Mutational series of a minibinder against Escherichia coli YfeC

The starting design is an 87-residue minibinder with three helices, modelled against the uncharacterized protein YfeC from Escherichia coli O6:H1. All structures and binding effects described here are computed; none is measured.

Target sequence: MTPDELARLTGYSRQTINKWVRKEGWTTSPKPGVQGGKARLVHVNEQVREYIRNAERPEGQGEAPALSGDAPLEVLLVTLAKEMTPVEQKQFTSLLLREGIIGLLQRLGIRDSK

Starting binder sequence: SFSKAEVLIILGLTAFAIYLMSKQLAAGDMDPRAMLNFVENQMSLNRRLYRQARRAGDYEMMRLIELSLRNLEALRREIKAKIKAMQ

Co-folded model of the target and the binder:
Amino acid sequence: MTPDELARLTGYSRQTINKWVRKEGWTTSPKPGVQGGKARLVHVNEQVREYIRNAERPEGQGEAPALSGDAPLEVLLVTLAKEMTPVEQKQFTSLLLREGIIGLLQRLGIRDSK
Amino acid sequence: SFSKAEVLIILGLTAFAIYLMSKQLAAGDMDPRAMLNFVENQMSLNRRLYRQARRAGDYEMMRLIELSLRNLEALRREIKAKIKAMQ
Repeated sequence: MTPDELARLTGYSRQTINKWVRKEGWTTSPKPGVQGGKARLVHVNEQVREYIRNAERPEGQGEAPALSGDAPLEVLLVTLAKEMTPVEQKQFTSLLLREGIIGLLQRLGIRDSK
Repeated sequence: SFSKAEVLIILGLTAFAIYLMSKQLAAGDMDPRAMLNFVENQMSLNRRLYRQARRAGDYEMMRLIELSLRNLEALRREIKAKIKAMQ
């Protein structure tokens, strides 16, 4: 997985991922067909996943202040809404208006409906 | 009762819903009376979660729920203002 791909998946900048590769000593290999090690594949193992899970998220700028708490899940969900189409957003909101948040948890199998 | 993970998921989904509904309210895309009902139900749920956290002595969770309630209250005011402007 390239640093660019990893940055897109995690929400961190490519510069941050490259810094962690150097500082944390993550295993990388040369990308096939690229001379001089200019393109590197980051080996994503348990250590890498654990580190990223525990790391601070990149500093947000221009985020809605009322929603900018320290909860990583809230930040991820706001970012996801920016990637959704307006139709998808309305479909999700309509589900919430019908079912509530508890109803959504039940649909996901997180809570028993009975 | 709710597990700690369930409470965090509820709070995250609530924040997501607030963000989407605030945009949709401004655009006039959704029924504001249905939004009001949702928000009031979530405020009731969040007060229940607060009492659970207080009984458990989980002060960090209490802080997160208070923030969620403040955001819900702000959206509730916006919805009520929209409803009033429609009359």

Binder helix 1 lays I10, L13, F16, Y19, L20 and M21 along a largely hydrophobic helical surface running from target L77 to L105. Binder E6 forms a salt bridge with target R111, F38 in helix 2 covers target L96, L97 and I101, and N71 in helix 3 hydrogen bonds to the backbone of target A66. Each step mutates the running best and is compared with it.

Step 1 changes F to Q at position 2 and G to I at position 12. In this variant, predicted recognition of the target is poorer. Binder F2, in the N-terminal loop, rests on target I102 and R111, while G12 has no steady contact. The variant cannot be placed reliably, so the cause is unresolved. The starting design stays.

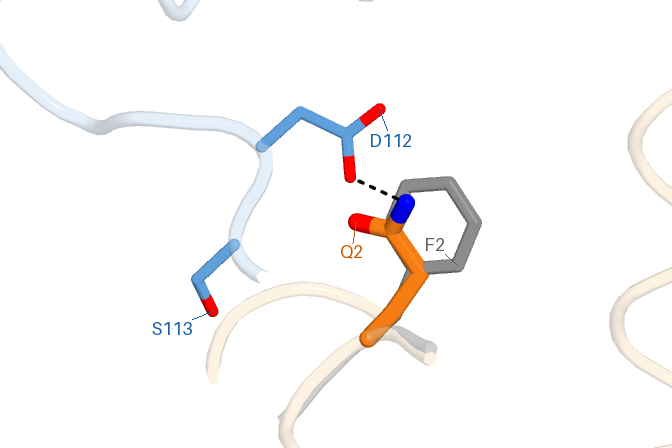
F to Q at position 2 near target D112 and S113, with the old binder overlaid on the new pose, the old side chain gray, the new one orange and target residues blue. Dashes in these pictures mark polar contacts in a single prediction; only those that persist from model to model count as bonds in the text.

Step 2 changes D to L at position 29 and L to R at position 64. After these mutations, predicted affinity is much higher. Binder loop position 29 gives up its contact with target K90, while position 64 in helix 3, previously unengaged, forms a salt bridge with target E74. That charge pair is a plausible cause, though it is not isolated. Both mutations are carried forward.

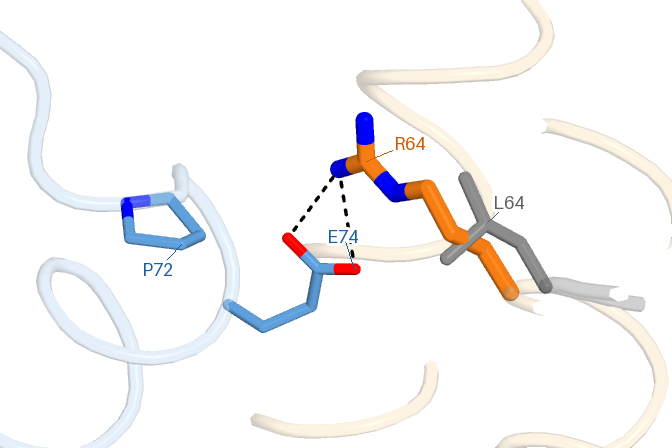
L to R at position 64, with target P72 and E74.

Step 3 changes E to L at position 6 and F to M at position 16; the binder is predicted to bind about as before. Binder L6 trades the R111 salt bridge for nonpolar contact with target L105 and I110. M16 occupies the phenylalanine's patch but misses target L96. Gains and losses may cancel, and neither mutation is kept.

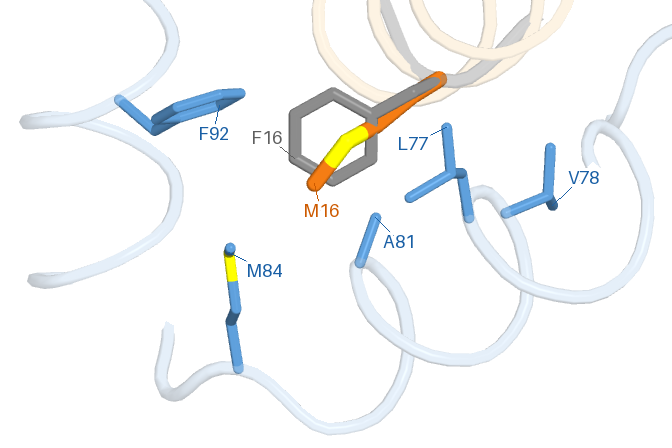
F to M at position 16, overlaid, with target L77, A81, M84 and F92.

Step 4 changes M to I at position 21. Here, predicted recognition improves over the running best. The shorter, branched side chain in helix 1 leaves target T93 but holds L97, which binder M35 now also reaches. These small shifts do not clearly explain the gain. The mutation is kept.

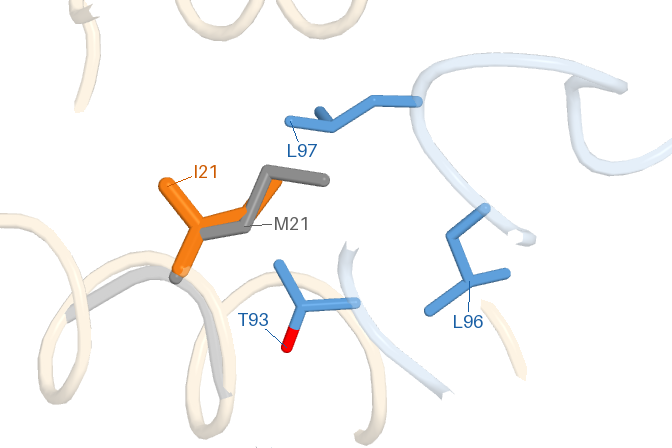
M to I at position 21, with target T93, L96 and L97.

Step 5 changes F to W at position 2 and R to Y at position 64. Afterwards, computed affinity is much lower. Binder W2 retains target I102 and R111, but Y64 lies against target S68 and forfeits the E74 salt bridge. The missing charge is a likely contributor, although the larger tryptophan may also cost something. Both are dropped.

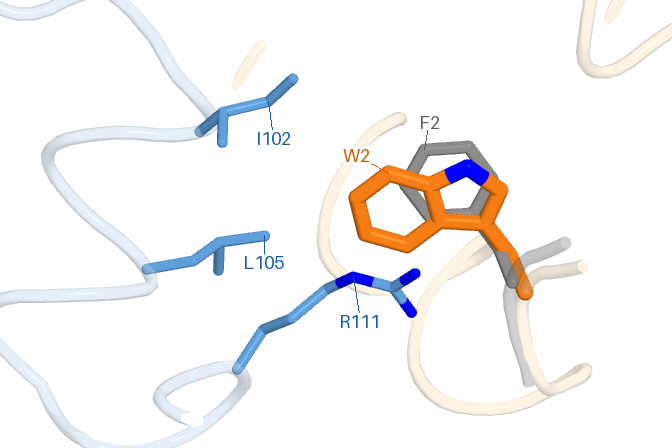
F to W at position 2, overlaid, with target I102, L105 and R111.

Step 6 changes F to Y at position 38; the binder is now predicted to bind far less readily. Either ring reaches from helix 2 to target L96, L97, G100 and I101. The added hydroxyl may be costly to bury among side chains that offer no hydrogen bond. F38 stays.

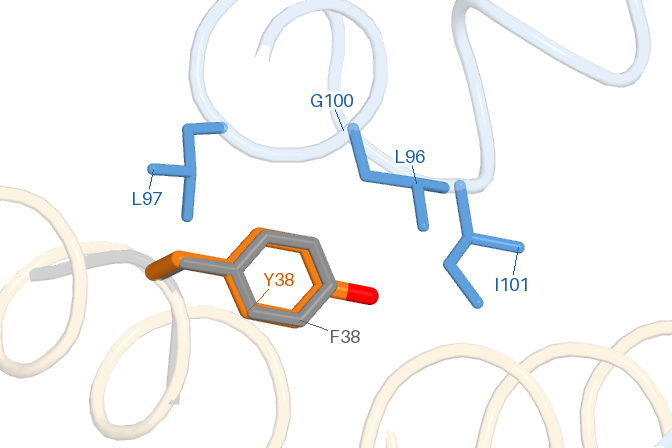
F to Y at position 38, overlaid, with target L96, L97, G100 and I101.

Step 7 changes I to F at position 9 and Q to T at position 42. In this variant, modelled recognition is improved. Binder F9 presents a larger surface to the same target residues, L73, L105 and I110. The shorter T42 only grazes target I101, which binder L45 now meets. Neither mutation can be credited alone, and both are kept.

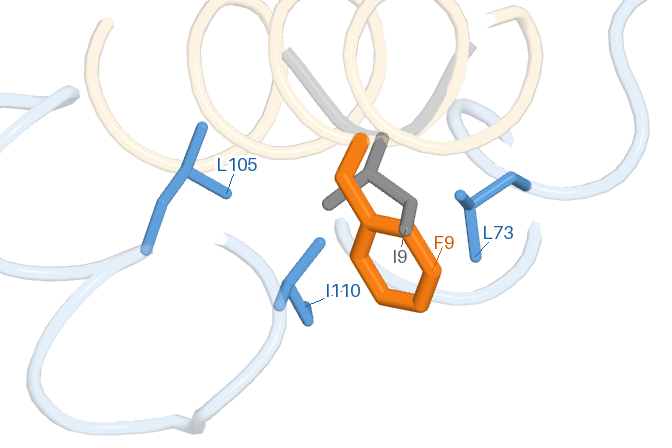
I to F at position 9, overlaid, with target L73, L105 and I110.

Step 8 changes Q to D at position 24 and L to Q at position 29. After this pair, predicted affinity is much lower. Binder Q24 lies against target K90 and T93, whereas the shorter D24 hardly reaches K90. Q29 gains a hydrogen bond to that lysine, apparently too little to compensate. Both are discarded.

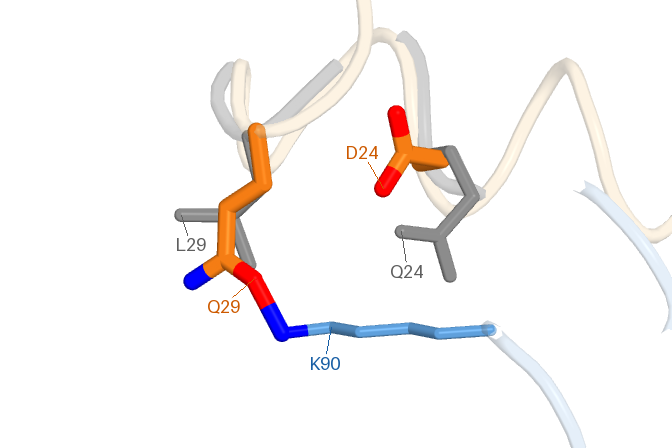
Q to D at position 24 and L to Q at position 29, overlaid, with target K90.

Step 9 changes I to M at position 21; the binder is expected to bind much as before. Methionine extends beyond target L97 to T93 and L96. The reversal does not undo the gain of step 4, so the advantage of isoleucine may depend on the surrounding sequence. I21 remains.

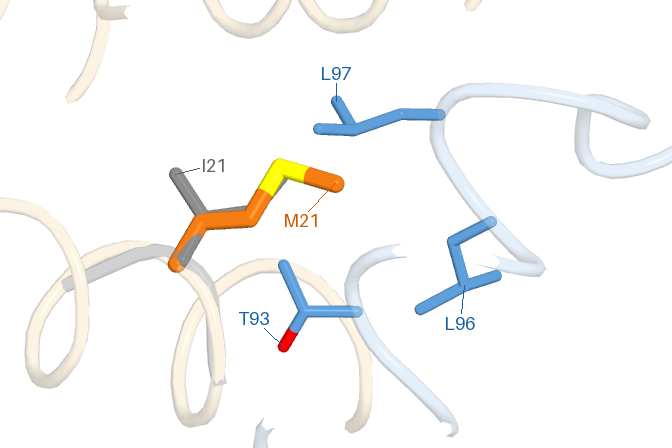
I to M at position 21, overlaid, with target T93, L96 and L97.

Step 10 changes Y to Q at position 19. Predicted recognition is far poorer than in the running best. Glutamine at this helix 1 position keeps target V78 and A81 but loses K82. An aromatic ring can lie along a lysine's aliphatic stem, and that contact may matter here. Y19 stays.

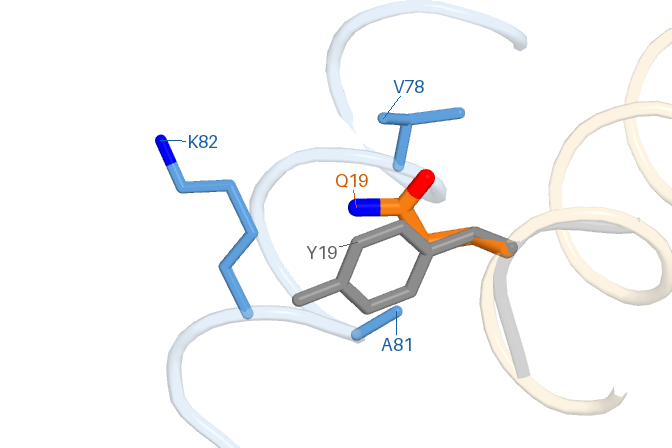
Y to Q at position 19, overlaid, with target V78, A81 and K82.

Step 11 changes N to F at position 71. After this mutation, modelled affinity is much lower. Binder N71 sits against the target loop at P65 and A66, making a backbone hydrogen bond that a phenyl ring cannot supply. F71 instead meets target L9, V44 and R49, suggesting a rearranged complex. The mutation is dropped.

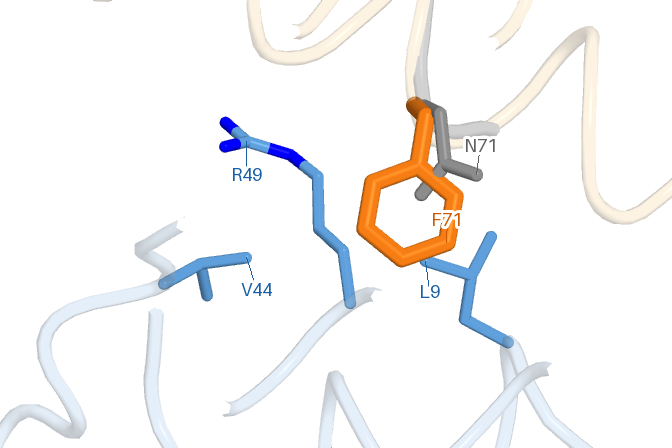
N to F at position 71, overlaid, with target L9, V44 and R49.

Step 12 changes K to R at position 23 and N to L at position 71; the binder is predicted to bind far less readily. Where K23 only brushes target Q89, R23 hydrogen bonds to it and to the target R49 backbone, but approaches the like-charged R53. Binder L71 leaves target A66 for E5. Losing the A66 hydrogen bond, as in step 11, is a likely cause. Neither mutation is kept.

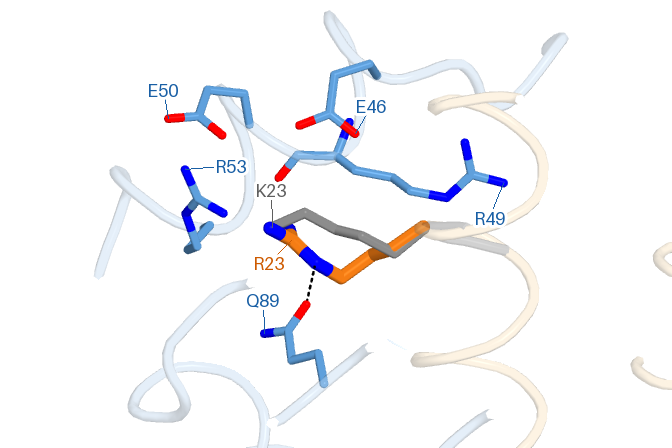
K to R at position 23, overlaid, with target R49, R53 and Q89.

Step 13 changes L to E at position 29. In this variant, predicted recognition roughly equals that of the running best. Leucine has no steady partner, while glutamate forms a salt bridge with target K90. Water may compete with a charge pair made from a loop, leaving little net benefit. L29 remains.

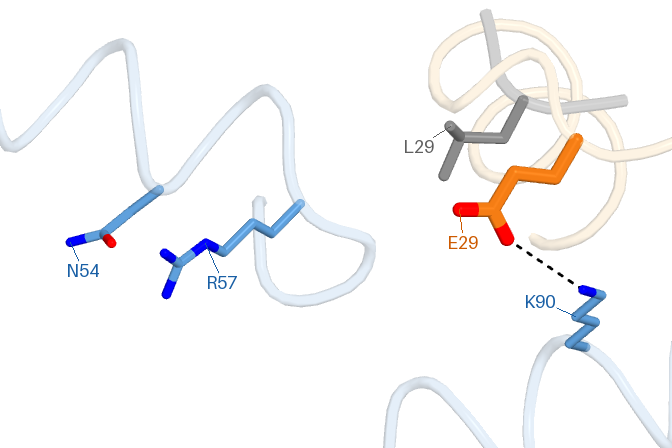
L to E at position 29, with target N54, R57 and K90.

Step 14 changes L to R at position 67. Afterwards, computed affinity is about the same. This helix 3 residue exchanges contact with target A66, L67 and S68 for a salt bridge with target D70. The two ways of holding the loop appear comparable, and the leucine stays.

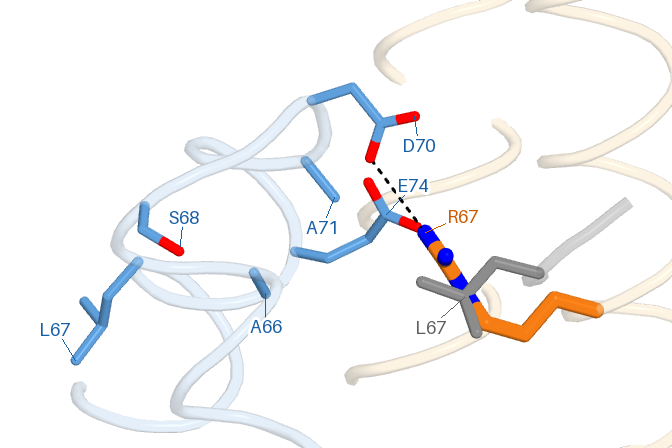
L to R at binder position 67, with target A66, L67, S68 and D70.

Step 15 changes Y to V at position 19 and K to Y at position 23; the binder is predicted to bind about as before. V19 keeps target V78 and A81 but loses K82, while Y23 settles against K82 and Q89. The contrast with step 10 suggests that the new ring substitutes for the old, though valine may also suit this patch better than glutamine. The pair is not adopted.

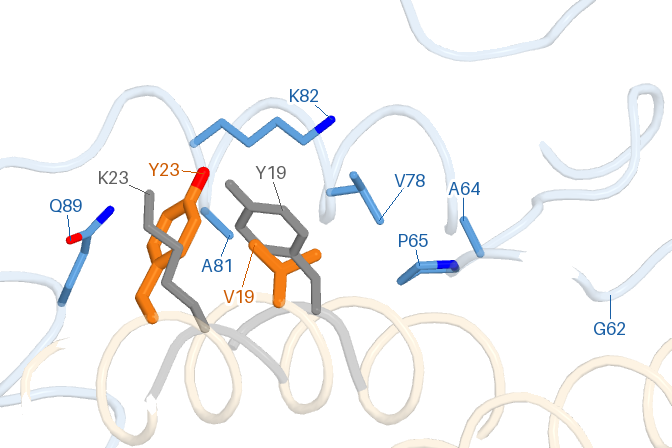
Y to V at position 19 and K to Y at position 23, with target V78, A81, K82 and Q89.

Step 16 changes F to L at position 9 and L to N at position 11. Modelled recognition is slightly poorer. Binder L9 retains target L73, L105 and I110. N11 adds a hydrogen bond to the existing contact with target E74, but binder R64 loses its salt bridge there, so the two may compete for the carboxylate. Both mutations are dropped.

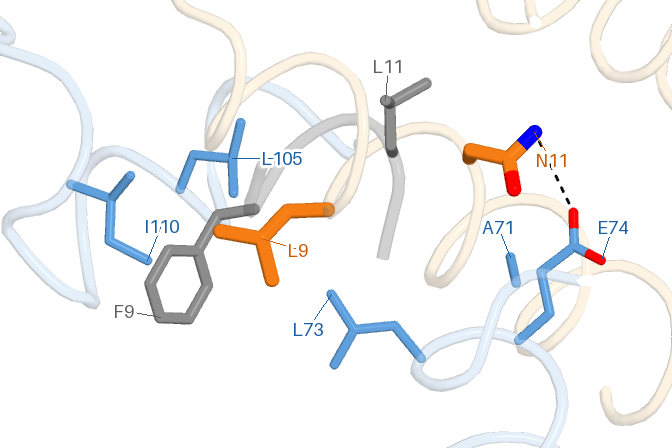
F to L at position 9 and L to N at position 11, with target L73, E74, L105 and I110.

Step 17 changes L to T at position 20 and F to K at position 38. After these mutations, predicted affinity is much lower. Binder L20 normally meets target A81, Q89 and F92, and F38 covers the patch around target L97. No reliable arrangement emerges for the variant, plausibly because polar and charged groups replace central hydrophobic ones. Neither is kept.

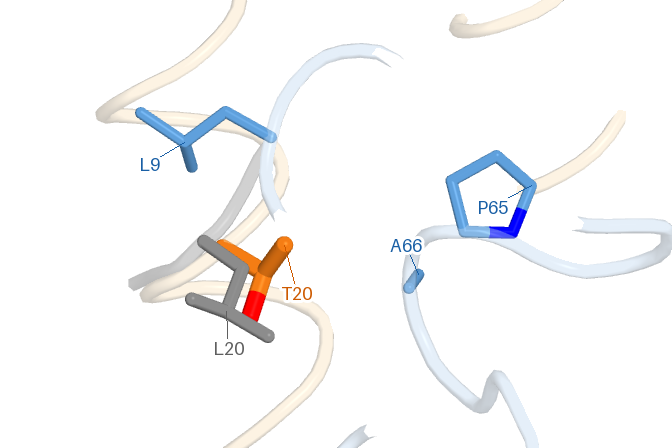
L to T at position 20, overlaid, with target L9, P65 and A66.

Step 18 changes F to M at position 16 and Y to K at position 59; the binder is predicted to bind slightly more readily. M16 holds target L77, A81 and F92 but releases M84 and L96. Position 59 in helix 3 has no steady contact in either form. Binder L13 gains target L77 and K23 hydrogen bonds to target Q89, so the benefit may be indirect. Both mutations are carried forward.

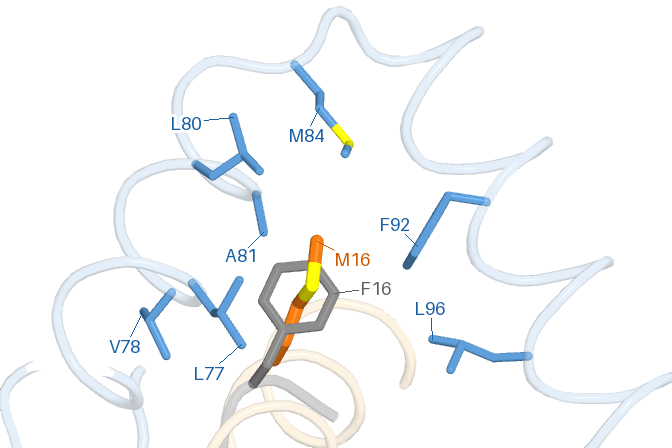
F to M at position 16, with target L77, A81, M84, F92 and L96.

Step 19 changes F to I at position 9 and L to E at position 29. Predicted recognition is about equal to that of the running best. Binder I9 keeps target L105 and I110 but loses L73, and E29 again pairs with target K90 without evident benefit. The running best is unchanged.

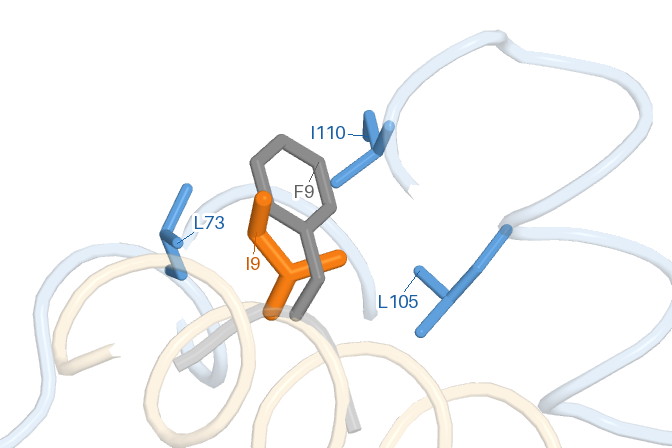
F to I at position 9, with target L73, L105 and I110.

The best design overall comes from step 18 and differs from the start by F9, M16, I21, L29, T42, K59 and R64. Its interface is confidently modelled, and it is predicted to bind far better than the starting design.

Final binder sequence: SFSKAEVLFILGLTAMAIYLISKQLAAGLMDPRAMLNFVENTMSLNRRLYRQARRAGDKEMMRRIELSLRNLEALRREIKAKIKAMQ

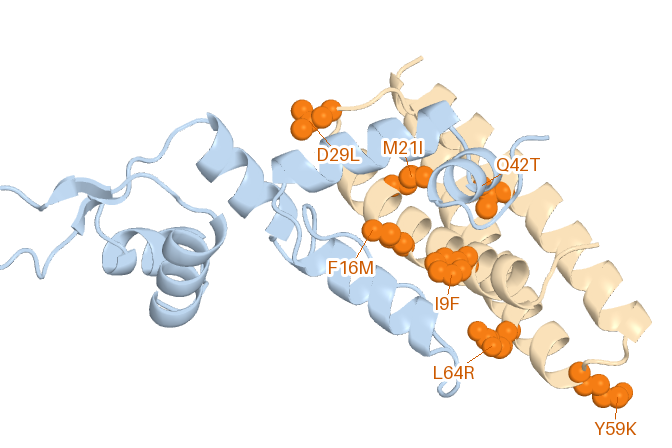
The final complex, with the target pale blue, the binder pale orange and side chains that differ from the start as orange spheres.

The predictions favor a continuous hydrophobic face on binder helix 1, at positions 9, 10, 13, 16, 20 and 21, against the target surface from L73 to I110. There is some latitude: F or I serves at position 9, F or M at 16, and I or M at 21. Position 38 is stricter, favoring phenylalanine over even tyrosine. An aromatic ring against target K82, from binder position 19 or perhaps 23, also appears useful.

Around this face, the predictions favor arginine at binder position 64 opposite target E74, asparagine at 71 for the target A66 backbone, and probably glutamine at 24 against target K90 and T93, although the evidence for 64 and 24 comes from paired mutations. Extra salt bridges from positions 29 and 67 bring no clear predicted gain. The changes to avoid are polar groups in the patch under F38, hydrophobic replacements for N71, and mutations that remove or displace the salt bridge to target E74.